# Reading a Binding Site Through Substitutions: A Nanobody on a Pentapeptide Repeat-Containing Protein

How does a small protein hold on to a surface that is greasy in one spot, polar in the next and charged beside that? A side chain that suits one patch may be wasted, or worse, a few ångströms away. That is the problem posed by this target, a cyanophycean pentapeptide repeat-containing protein, here approached by a nanobody. Nobody has measured binding here: every structure and every effect described below comes from a structure prediction model.

Target sequence: MIYQPNNSISIGGNAIGNNISAGGNIQGSPKSVVGGGSSEFNERQQLKSDLQEVQNILFTLRTEKPDISQSQEVAKLTRETSKPLQERLINAFVAGGKTAIEEFLDIPYVNVVVAAIEGWNS

Starting nanobody: DVQLVESGGGLVQPGGSLRLSCAASESLFSRYPYAWYRQGPGEQRELVAVIMSLGSTKYADSVKGRFTISRDNAKNMVYLLMSNLRPEDTAVYYCNRDPRGPWGQGTQVTVSS

Co-folded model of the target and the binder:
Amino acid sequence: MIYQPNNSISIGGNAIGNNISAGGNIQGSPKSVVGGGSSEFNERQQLKSDLQEVQNILFTLRTEKPDISQSQEVAKLTRETSKPLQERLINAFVAGGKTAIEEFLDIPYVNVVVAAIEGWNS
Amino acid sequence: DVQLVESGGGLVQPGGSLRLSCAASESLFSRYPYAWYRQGPGEQRELVAVIMSLGSTKYADSVKGRFTISRDNAKNMVYLLMSNLRPEDTAVYYCNRDPRGPWGQGTQVTVSS
Repeated sequence: MIYQPNNSISIGGNAIGNNISAGGNIQGSPKSVVGGGSSEFNERQQLKSDLQEVQNILFTLRTEKPDISQSQEVAKLTRETSKPLQERLINAFVAGGKTAIEEFLDIPYVNVVVAAIEGWNS
Repeated sequence: DVQLVESGGGLVQPGGSLRLSCAASESLFSRYPYAWYRQGPGEQRELVAVIMSLGSTKYADSVKGRFTISRDNAKNMVYLLMSNLRPEDTAVYYCNRDPRGPWGQGTQVTVSS
């Protein structure tokens, strides 16, 4: 489930690749090579922004159709969010579980967002 | 098990201001979104403003720049500050955290010369 395409595992005397690819490549870097504090702050702000966008979509859907089902909400999220956003949410969920996601969500949206992420990651 | 009680409505002249209040009796107030809705005579209920637990807000286009939603998590209160009121703002205003209901009685705002 980890999608780090990395690269780089031969460091410290066992790197490989460092290199990858990817335009890549450097972005597959081990976490200790990437500037941690500033990069982690930006990732948290992006995750917060992504989850607030998702939450706003769900709020709007429930306002327009109060009896909307969870499966209909998941379908709308899938259609109305970008693939990069979906991948960032998947990565956050894989790394930190439900707790990483729910920190940025109001209670009524937690379960449907988790269901959407689980569906995208299957 | 949650009660939402709206208050603060009344009669006001065009251009005037009112502050609506919504008192919530629930222990997880700080973890829920709250929104104000309104329903004018013969109209469907419409969203006016929402405030999320982390402070993000959204407004209907018709009230942007004139209305401000806020919350006080210590007092379990949600507010709607309405400024520069117009006759078309006349409605019953409702506070709710779940648009599926149930809905309270609301508070009447009448903007009239």

Residues are numbered sequentially along each chain, so nanobody numbers may differ from antibody schemes.

In the starting model, the target offers aromatic F59 on a helix, with polar Q55 nearby and R62 and T63 further along. Next to these lies the stretch F104 to Y109, which includes acidic D106 and greasy I107. The binder meets them with CDR1 (L28, R31, Y32, P33, A35), CDR2 (V50, M52, S53, L54, K58) and CDR3 (P99, R100). This design is the first reference, and each candidate is compared with the reference of its moment.

## 1. M52->S / R100->L

Binder M52, in CDR2, packs against target Q55, F59 and D106, while R100, in CDR3, lies against P66. What happens if the first becomes small and polar and the second loses its charge?

The pair is predicted to be strongly harmful, and the reference stands. The model no longer settles on a trustworthy placement, so new contacts cannot be read. Serine offers F59 much less greasy surface than methionine, which may contribute, but the two substitutions cannot be separated.

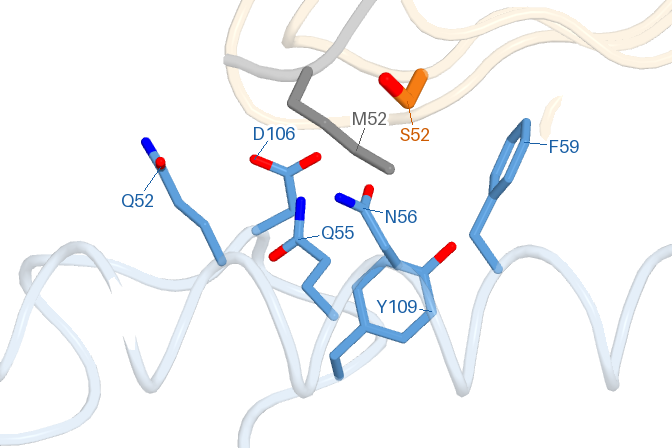
Close-up of M52->S near target Q52, Q55, F59 and D106, with the old side chain gray, the new one orange and the target's residues blue. Here and below, any dashes link polar atoms that lie close in one sampled model; the description keeps to bonds found in a majority of the models.

## 2. L28->A

L28 sits in CDR1 and packs on target I107. How much does the interface depend on that greasy contact?

Trimming it to alanine is predicted to be harmless: the change makes almost no difference, and the reference is kept. A28 only grazes I107, while M52 picks up a contact with N56. Other CDR1 residues still cover I107, which probably softens the loss.

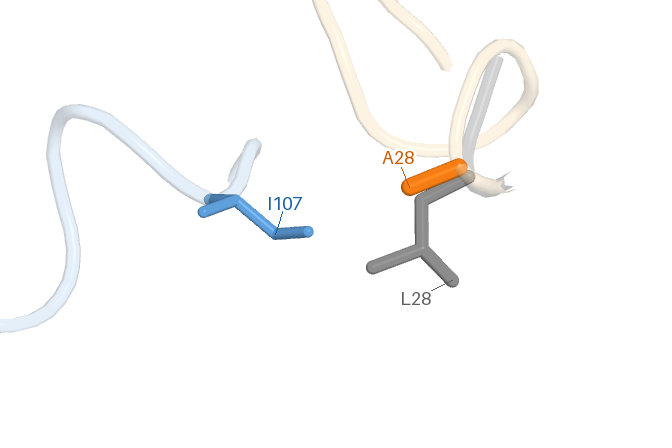
Close-up of L28->A beside target I107.

## 3. P33->K / A35->G / M52->F / R100->D

Here four positions change at once. P33 touches D106, P108 and Y109; A35 touches F59; M52 spans Q55, F59 and D106; R100 touches P66. Can lysine's attraction to D106 and a larger ring at 52 make up for a smaller residue at 35 and a reversed charge at 100?

The set is predicted to be strongly harmful, so nothing carries forward. With no dependable placement of the binder, the contacts cannot say which substitution is to blame.

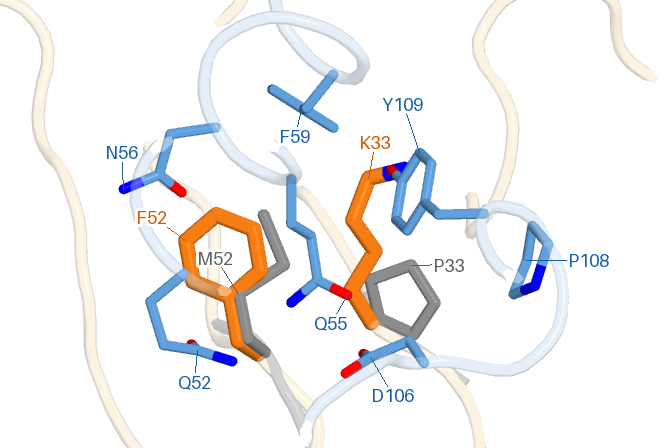
Close-up of M52->F and P33->K near target F59, D106, P108 and Y109, with the variant laid onto the earlier design's pose.

## 4. L54->F

L54, in CDR2, packs on target F104. Would an aromatic ring make more of that greasy neighbor?

The substitution is predicted to be strongly harmful, and the reference remains. F54 leaves F104 and lies against polar Q52 instead, while M52 loses D106. New contacts from P33 to F59 and from L47 to T63 do not compensate. The bulkier ring perhaps fits poorly here, ending up against a polar partner.

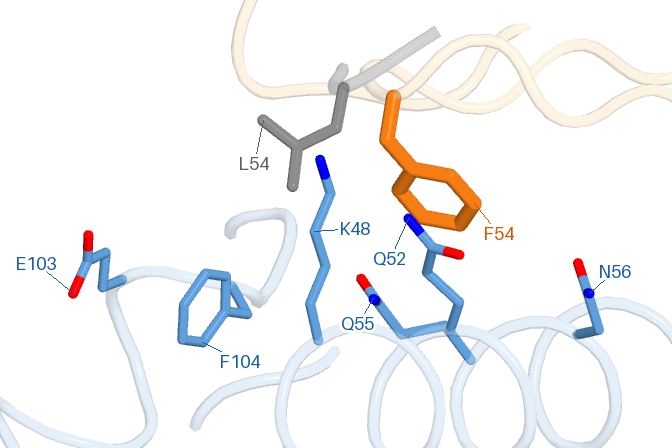
Close-up of L54->F near target Q52 and F104.

## 5. R31->G / P33->F / S53->L / P99->W

R31 hydrogen-bonds through its side chain to the backbone of L105, pairs backbone to backbone with I107 and also packs on it. P33 covers D106, P108 and Y109. S53 bonds to D106 through both backbone and side chain, and P99 touches R62 and T63. Can added greasy bulk replace this polar network?

This candidate is predicted to be strongly harmful, and the reference is unchanged. No reliable pose emerges. Glycine and leucine cannot make the side-chain hydrogen bonds of R31 and S53, a plausible part of the cost, though the four effects remain tangled.

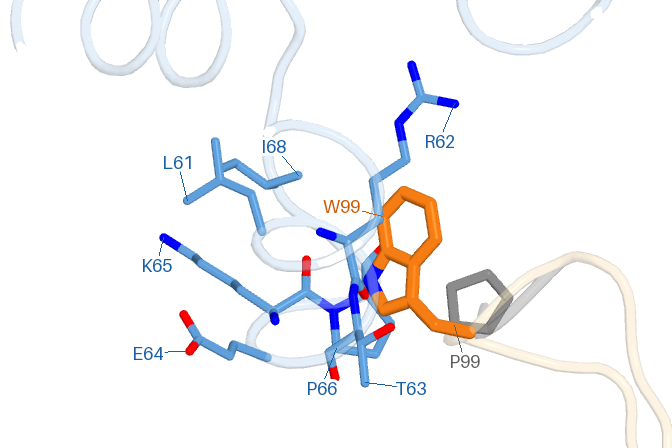
Close-up of P99->W near target R62, T63 and P66, with the variant laid onto the earlier design's pose.

## 6. M52->N

M52 returns alone, still resting on Q55, F59 and D106. With two polar target residues in reach, might an amide do as well as a thioether?

Asparagine is predicted to be strongly harmful, and methionine stays. The model loses confidence in the pose, so no replacement contacts can be named. A likely reason is that asparagine is shorter and more polar, and so a poorer partner for the ring of F59.

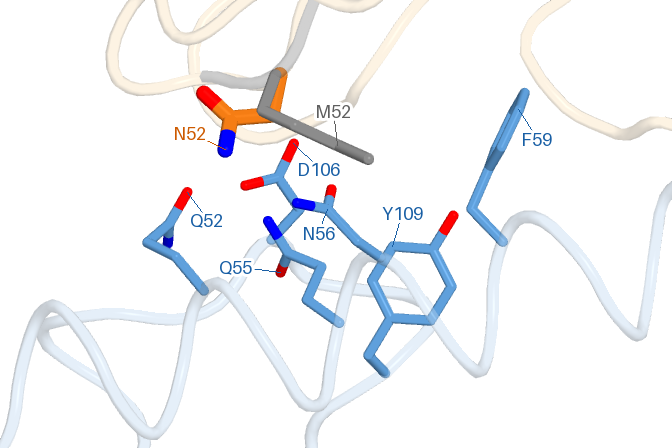
Close-up of M52->N near target Q55, F59 and D106, with the variant laid onto the earlier design's pose.

## 7. M52->R / K58->Y

Arginine is long, and its charge is opposite to that of D106. K58, also in CDR2, hydrogen-bonds to target T60. Does reach plus charge at 52, with an aromatic ring at 58, hold the site?

Together they are predicted to be strongly harmful, leaving the reference in place. Again the binder has no credible placement. Putting a charge where M52 met F59 may be costly, but K58->Y changes alongside it and could share the blame.

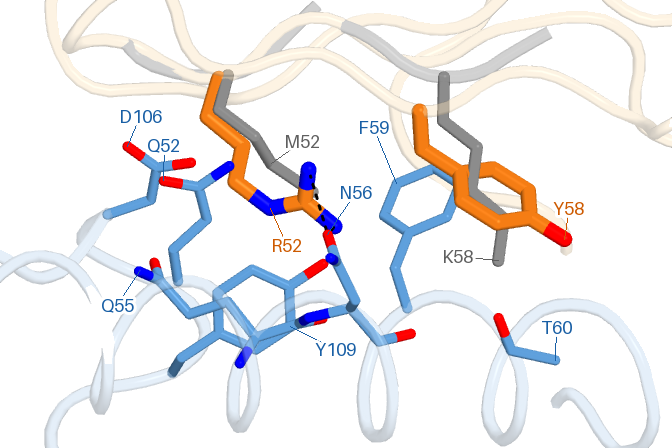
Close-up of M52->R and K58->Y near target Q55, F59, T60 and D106.

## 8. K58->Q / P99->F

Now K58, bonded to T60, loses its charge but stays polar, and P99, which packs on R62 and T63, becomes aromatic. Does the interface tolerate both?

It does: the pair is predicted to be harmless, with no real gain, so the reference is retained. Q58 hydrogen-bonds to N56 and packs on F59, F99 moves onto F59, and R31 gains a side-chain bond to the backbone of E102. New contacts seem to replace the old ones without improving on them.

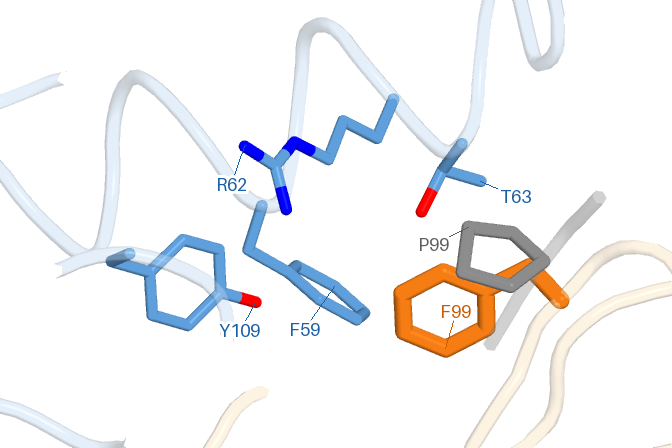
Close-up of P99->F near target F59, R62 and T63.

## 9. R100->Y

R100 lies against target P66. Tyrosine could also cover a proline, and it has a hydroxyl to offer. Is the positive charge needed?

The substitution is predicted to be strongly harmful, and arginine stays. Y100 still packs on P66 and even adds a side-chain hydrogen bond to its backbone. The listed contacts therefore do not explain the loss.

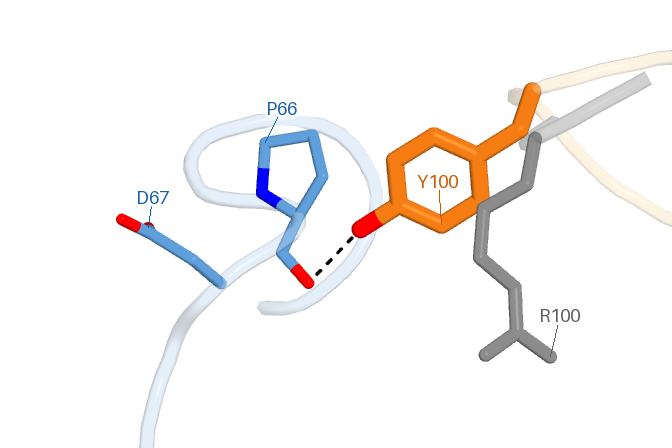
Close-up of R100->Y near target P66 and D67, with the old binder laid onto the new pose.

## 10. P99->V

P99 packs on R62 and T63. What does a small, branched, greasy side chain do in its place?

Valine is predicted to be helpful, and the candidate becomes the new reference. V99 touches T63 and P66, exchanging a charged neighbor for a greasier one. M52 also reaches N56 and S56 reaches Q52, though L28 lets go of I107. The better match in polarity is a reasonable, unproven explanation.

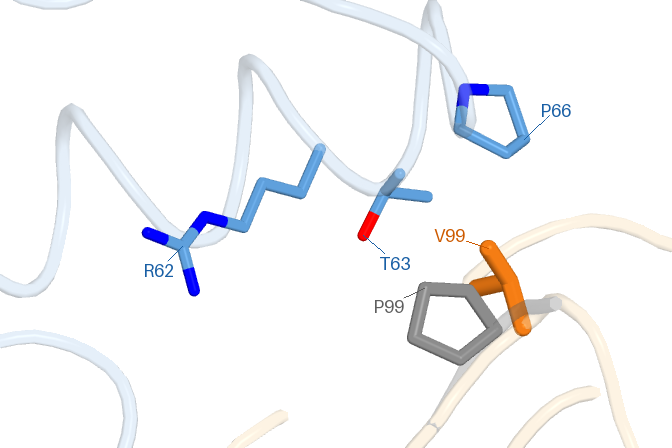
Close-up of P99->V near target R62, T63 and P66, with the old binder laid onto the new pose.

## 11. M52->D / L54->S / K58->R / Y59->K

In the V99 reference, M52 touches Q55, N56, F59 and D106, L54 packs on K48 and F104, K58 only grazes T60, and Y59 has no steady target contact. Can CDR2 become this polar?

The set is predicted to be strongly harmful and is dropped. No confident arrangement survives. D52 would bring a negative charge toward D106, a likely source of repulsion, but the other three substitutions may matter too.

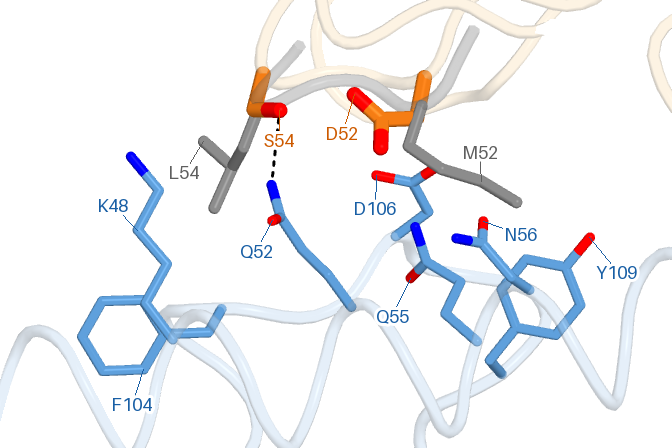
Close-up of M52->D and L54->S near target K48, Q55, F59, F104 and D106.

## 12. P33->V

P33, in CDR1, packs on D106, P108 and Y109. Valine is similar in size and also greasy. Is it a fair exchange?

By itself, it is predicted to be strongly harmful, so proline remains. The model gives no dependable pose, and with size and polarity so similar, the contacts offer no clear reason.

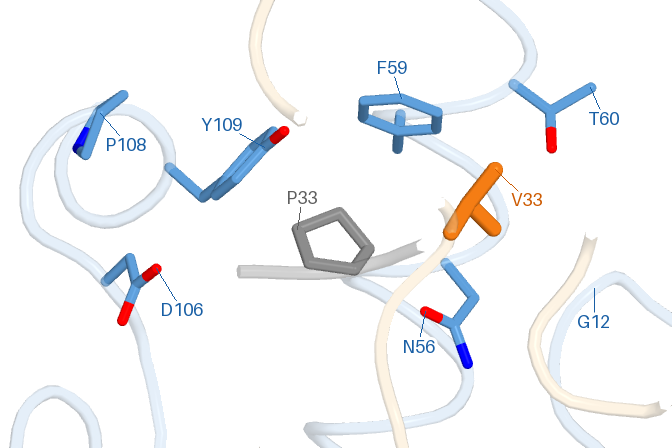
Close-up of P33->V near target F59, D106, P108 and Y109.

## 13. Y32->P

Y32 covers I107 and P108 from CDR1. Can a compact proline do the work of that aromatic ring?

The exchange is predicted to be plainly harmful, though less severely than many others, and Y32 is kept. The binder takes up a different pose in which P32 meets D106 instead. Losing the broad ring over two greasy residues probably hurts.

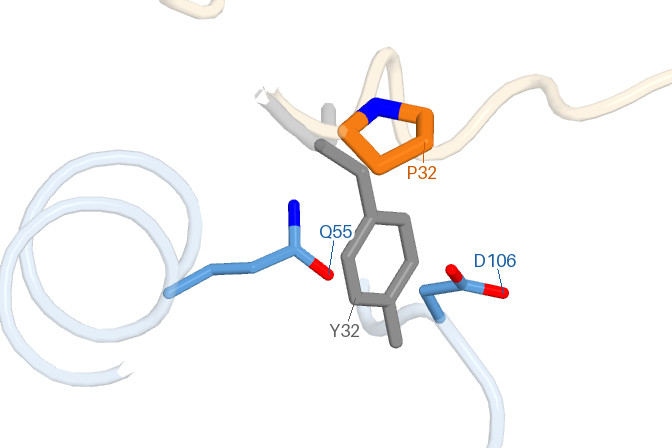
Close-up of Y32->P near target Q55 and D106, with the old binder laid onto the new pose.

## 14. P33->Q / L54->D

P33 touches D106, P108 and Y109, and L54 touches K48 and F104. Would hydrogen-bonding groups at both places serve better?

The pair is predicted to be strongly harmful, and the reference holds. Q33 does bond to Y109 through its side chain and to D106 through its backbone, but D54 hardly reaches Q52. The pose shifts: A35 loses F59, M52 loses Q55, and R31 loses its bond to L105. Those losses may outweigh the new bonds.

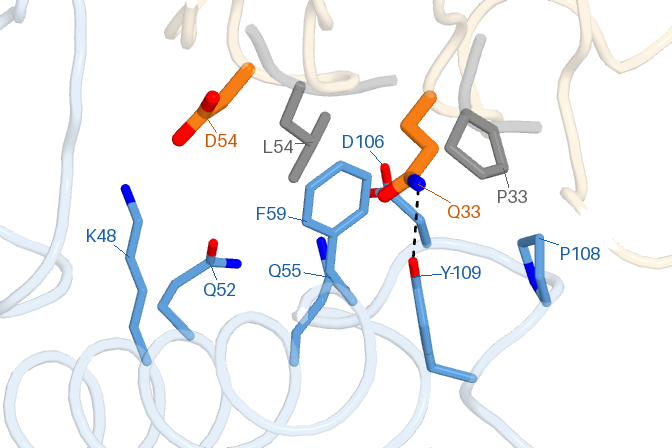
Close-up of P33->Q and L54->D near target K48, Q52, D106 and Y109.

## 15. M52->F / T57->I

M52 rests on Q55, N56, F59 and D106, while T57 just grazes G17. What if 52 becomes aromatic and 57 greasier?

This pair is predicted to be helpful and becomes the reference. F52 keeps Q55, F59 and D106, and I57 has no steady target contact. L28 regains I107, and R100 packs on R62 despite their like charges. An aromatic ring suits F59, so F52 may well be the source of the gain, but the pair was never split.

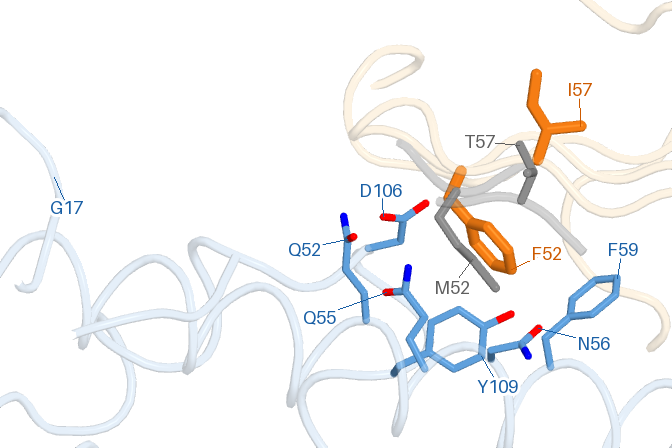
Close-up of M52->F and T57->I near target G17, Q55, F59 and D106.

## 16. L28->P / P33->L / L54->D / G101->L

In the F52 reference, L28 packs on I107, P33 on D106 and P108, and L54 on F104, while G101 has no steady contact. Can leucine at 33 and aspartate at 54 work together?

In this company they are predicted to be strongly harmful, and the set is discarded. Yet L33 packs on F59, D106 and Y109 and adds a backbone bond to D106, D54 bonds to Q52, and P28 stays on I107. L101 touches nothing steadily. The contacts look sound and do not account for the result.

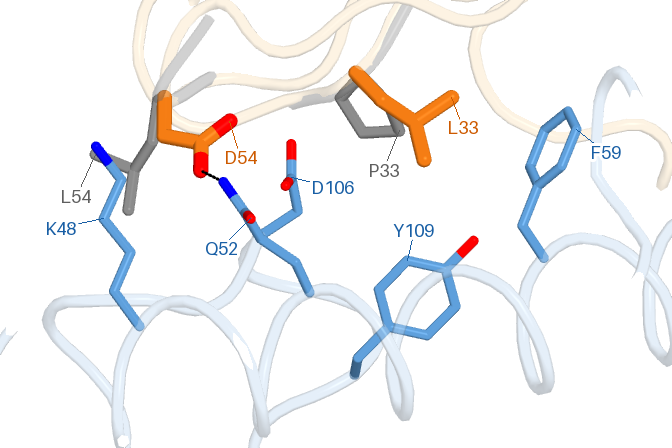
Close-up of P33->L and L54->D near target Q52, F59, D106 and Y109, with the old binder laid onto the new pose.

## 17. P33->L / L54->S / S56->T / K58->N

P33 again starts on D106 and P108, and L54 on F104. S56 has no steady contact, and K58 grazes N56 and T60. Does leucine at 33 fare differently beside a small, uncharged residue at 54?

This combination is predicted to be helpful and becomes the reference. L33 makes the same contacts as in the previous candidate, S54 bonds to Q52, T56 packs on Q52 and N58 on I16. The pose shifts, and F52 trades D106 for Q52. Greasy L33 against F59 and small polar groups around Q52 look well matched, but the credit belongs to the set.

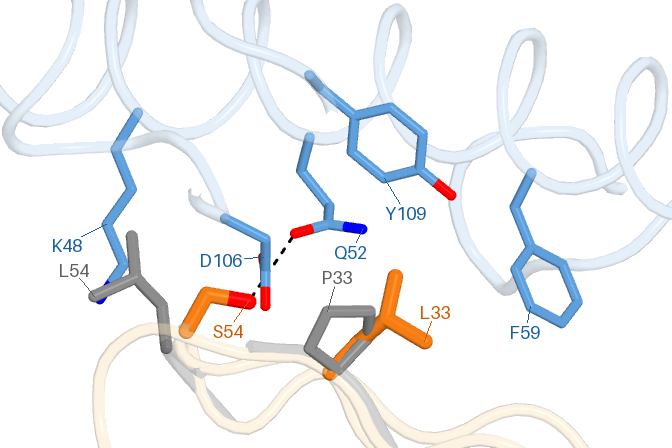
Close-up of P33->L and L54->S near target Q52, F59, D106 and Y109, with the old binder laid onto the new pose.

## 18. Y32->L / S53->R

Y32 packs on I107 and P108, and S53 holds D106 through backbone and side chain. Could a long positive side chain at 53 exploit this acidic neighborhood, with leucine covering the greasy part?

The pair is predicted to be strongly harmful, and the reference survives. L32 keeps both contacts. R53 bonds through its side chain to the backbones of E102, E103 and L105, but only its own backbone still bonds to D106. Losing the serine side chain's bond may matter, yet the contact list looks rich, and the size of the loss is unexplained.

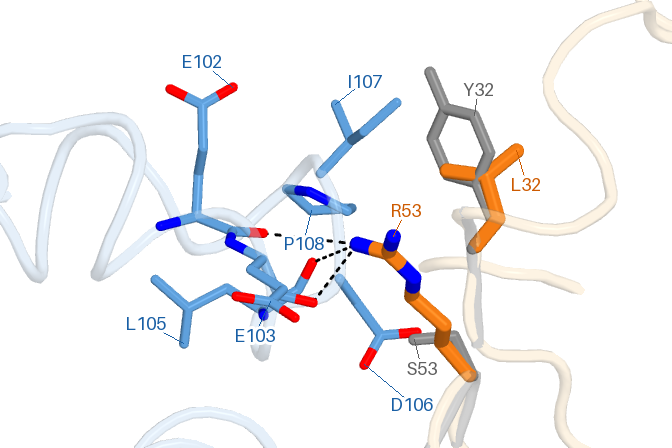
Close-up of S53->R and Y32->L near target E102, E103, L105, D106 and I107.

## What this target wants from a binder

The best design overall is candidate 17, which also carries P99->V, M52->F and T57->I. It is predicted to be far better than the starting nanobody, with a confident interface.

Final nanobody: DVQLVESGGGLVQPGGSLRLSCAASESLFSRYLYAWYRQGPGEQRELVAVIFSSGTINYADSVKGRFTISRDNAKNMVYLLMSNLRPEDTAVYYCNRDVRGPWGQGTQVTVSS

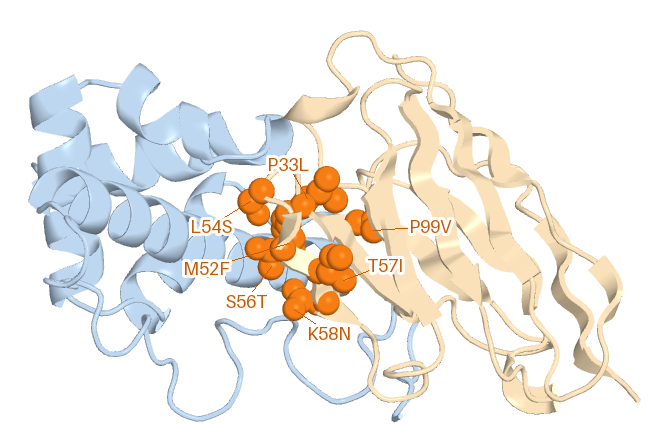
The whole final complex, with the target pale blue, the binder pale orange and the side chains that differ from the start shown as orange spheres.

The predictions favor a greasy center on F59. Position 52 wants a large, uncharged, greasy side chain: methionine serves and phenylalanine appears in a better design, while asparagine alone fails and serine, arginine and aspartate fail in company. Position 33 is delicate. Leucine succeeds in one set and fails in another, and valine alone fails, so greasiness is not enough.

Around D106 and I107, the predictions favor keeping S53, whose backbone and side chain both bond D106, and the aromatic Y32. R31 also looks worth keeping, although it was changed only within a failed group. L28 can be trimmed at little cost.

Near Q52, serine at 54 works within the final set, whereas phenylalanine alone is harmful and both sets with aspartate fail. Serine also sat in a failed set, so its value depends on context. At 99, small, greasy valine is the clearest single gain; phenylalanine was merely tolerated alongside K58->Q. At 100, arginine is favored over every replacement tried, and in the final model it bonds through its side chain to the backbones of P66 and I68.

What the predictions advise against is polar or charged residues facing F59, extra bulk at 54, and judging a design by its number of contacts: several candidates gain plausible bonds and are still predicted to be harmful.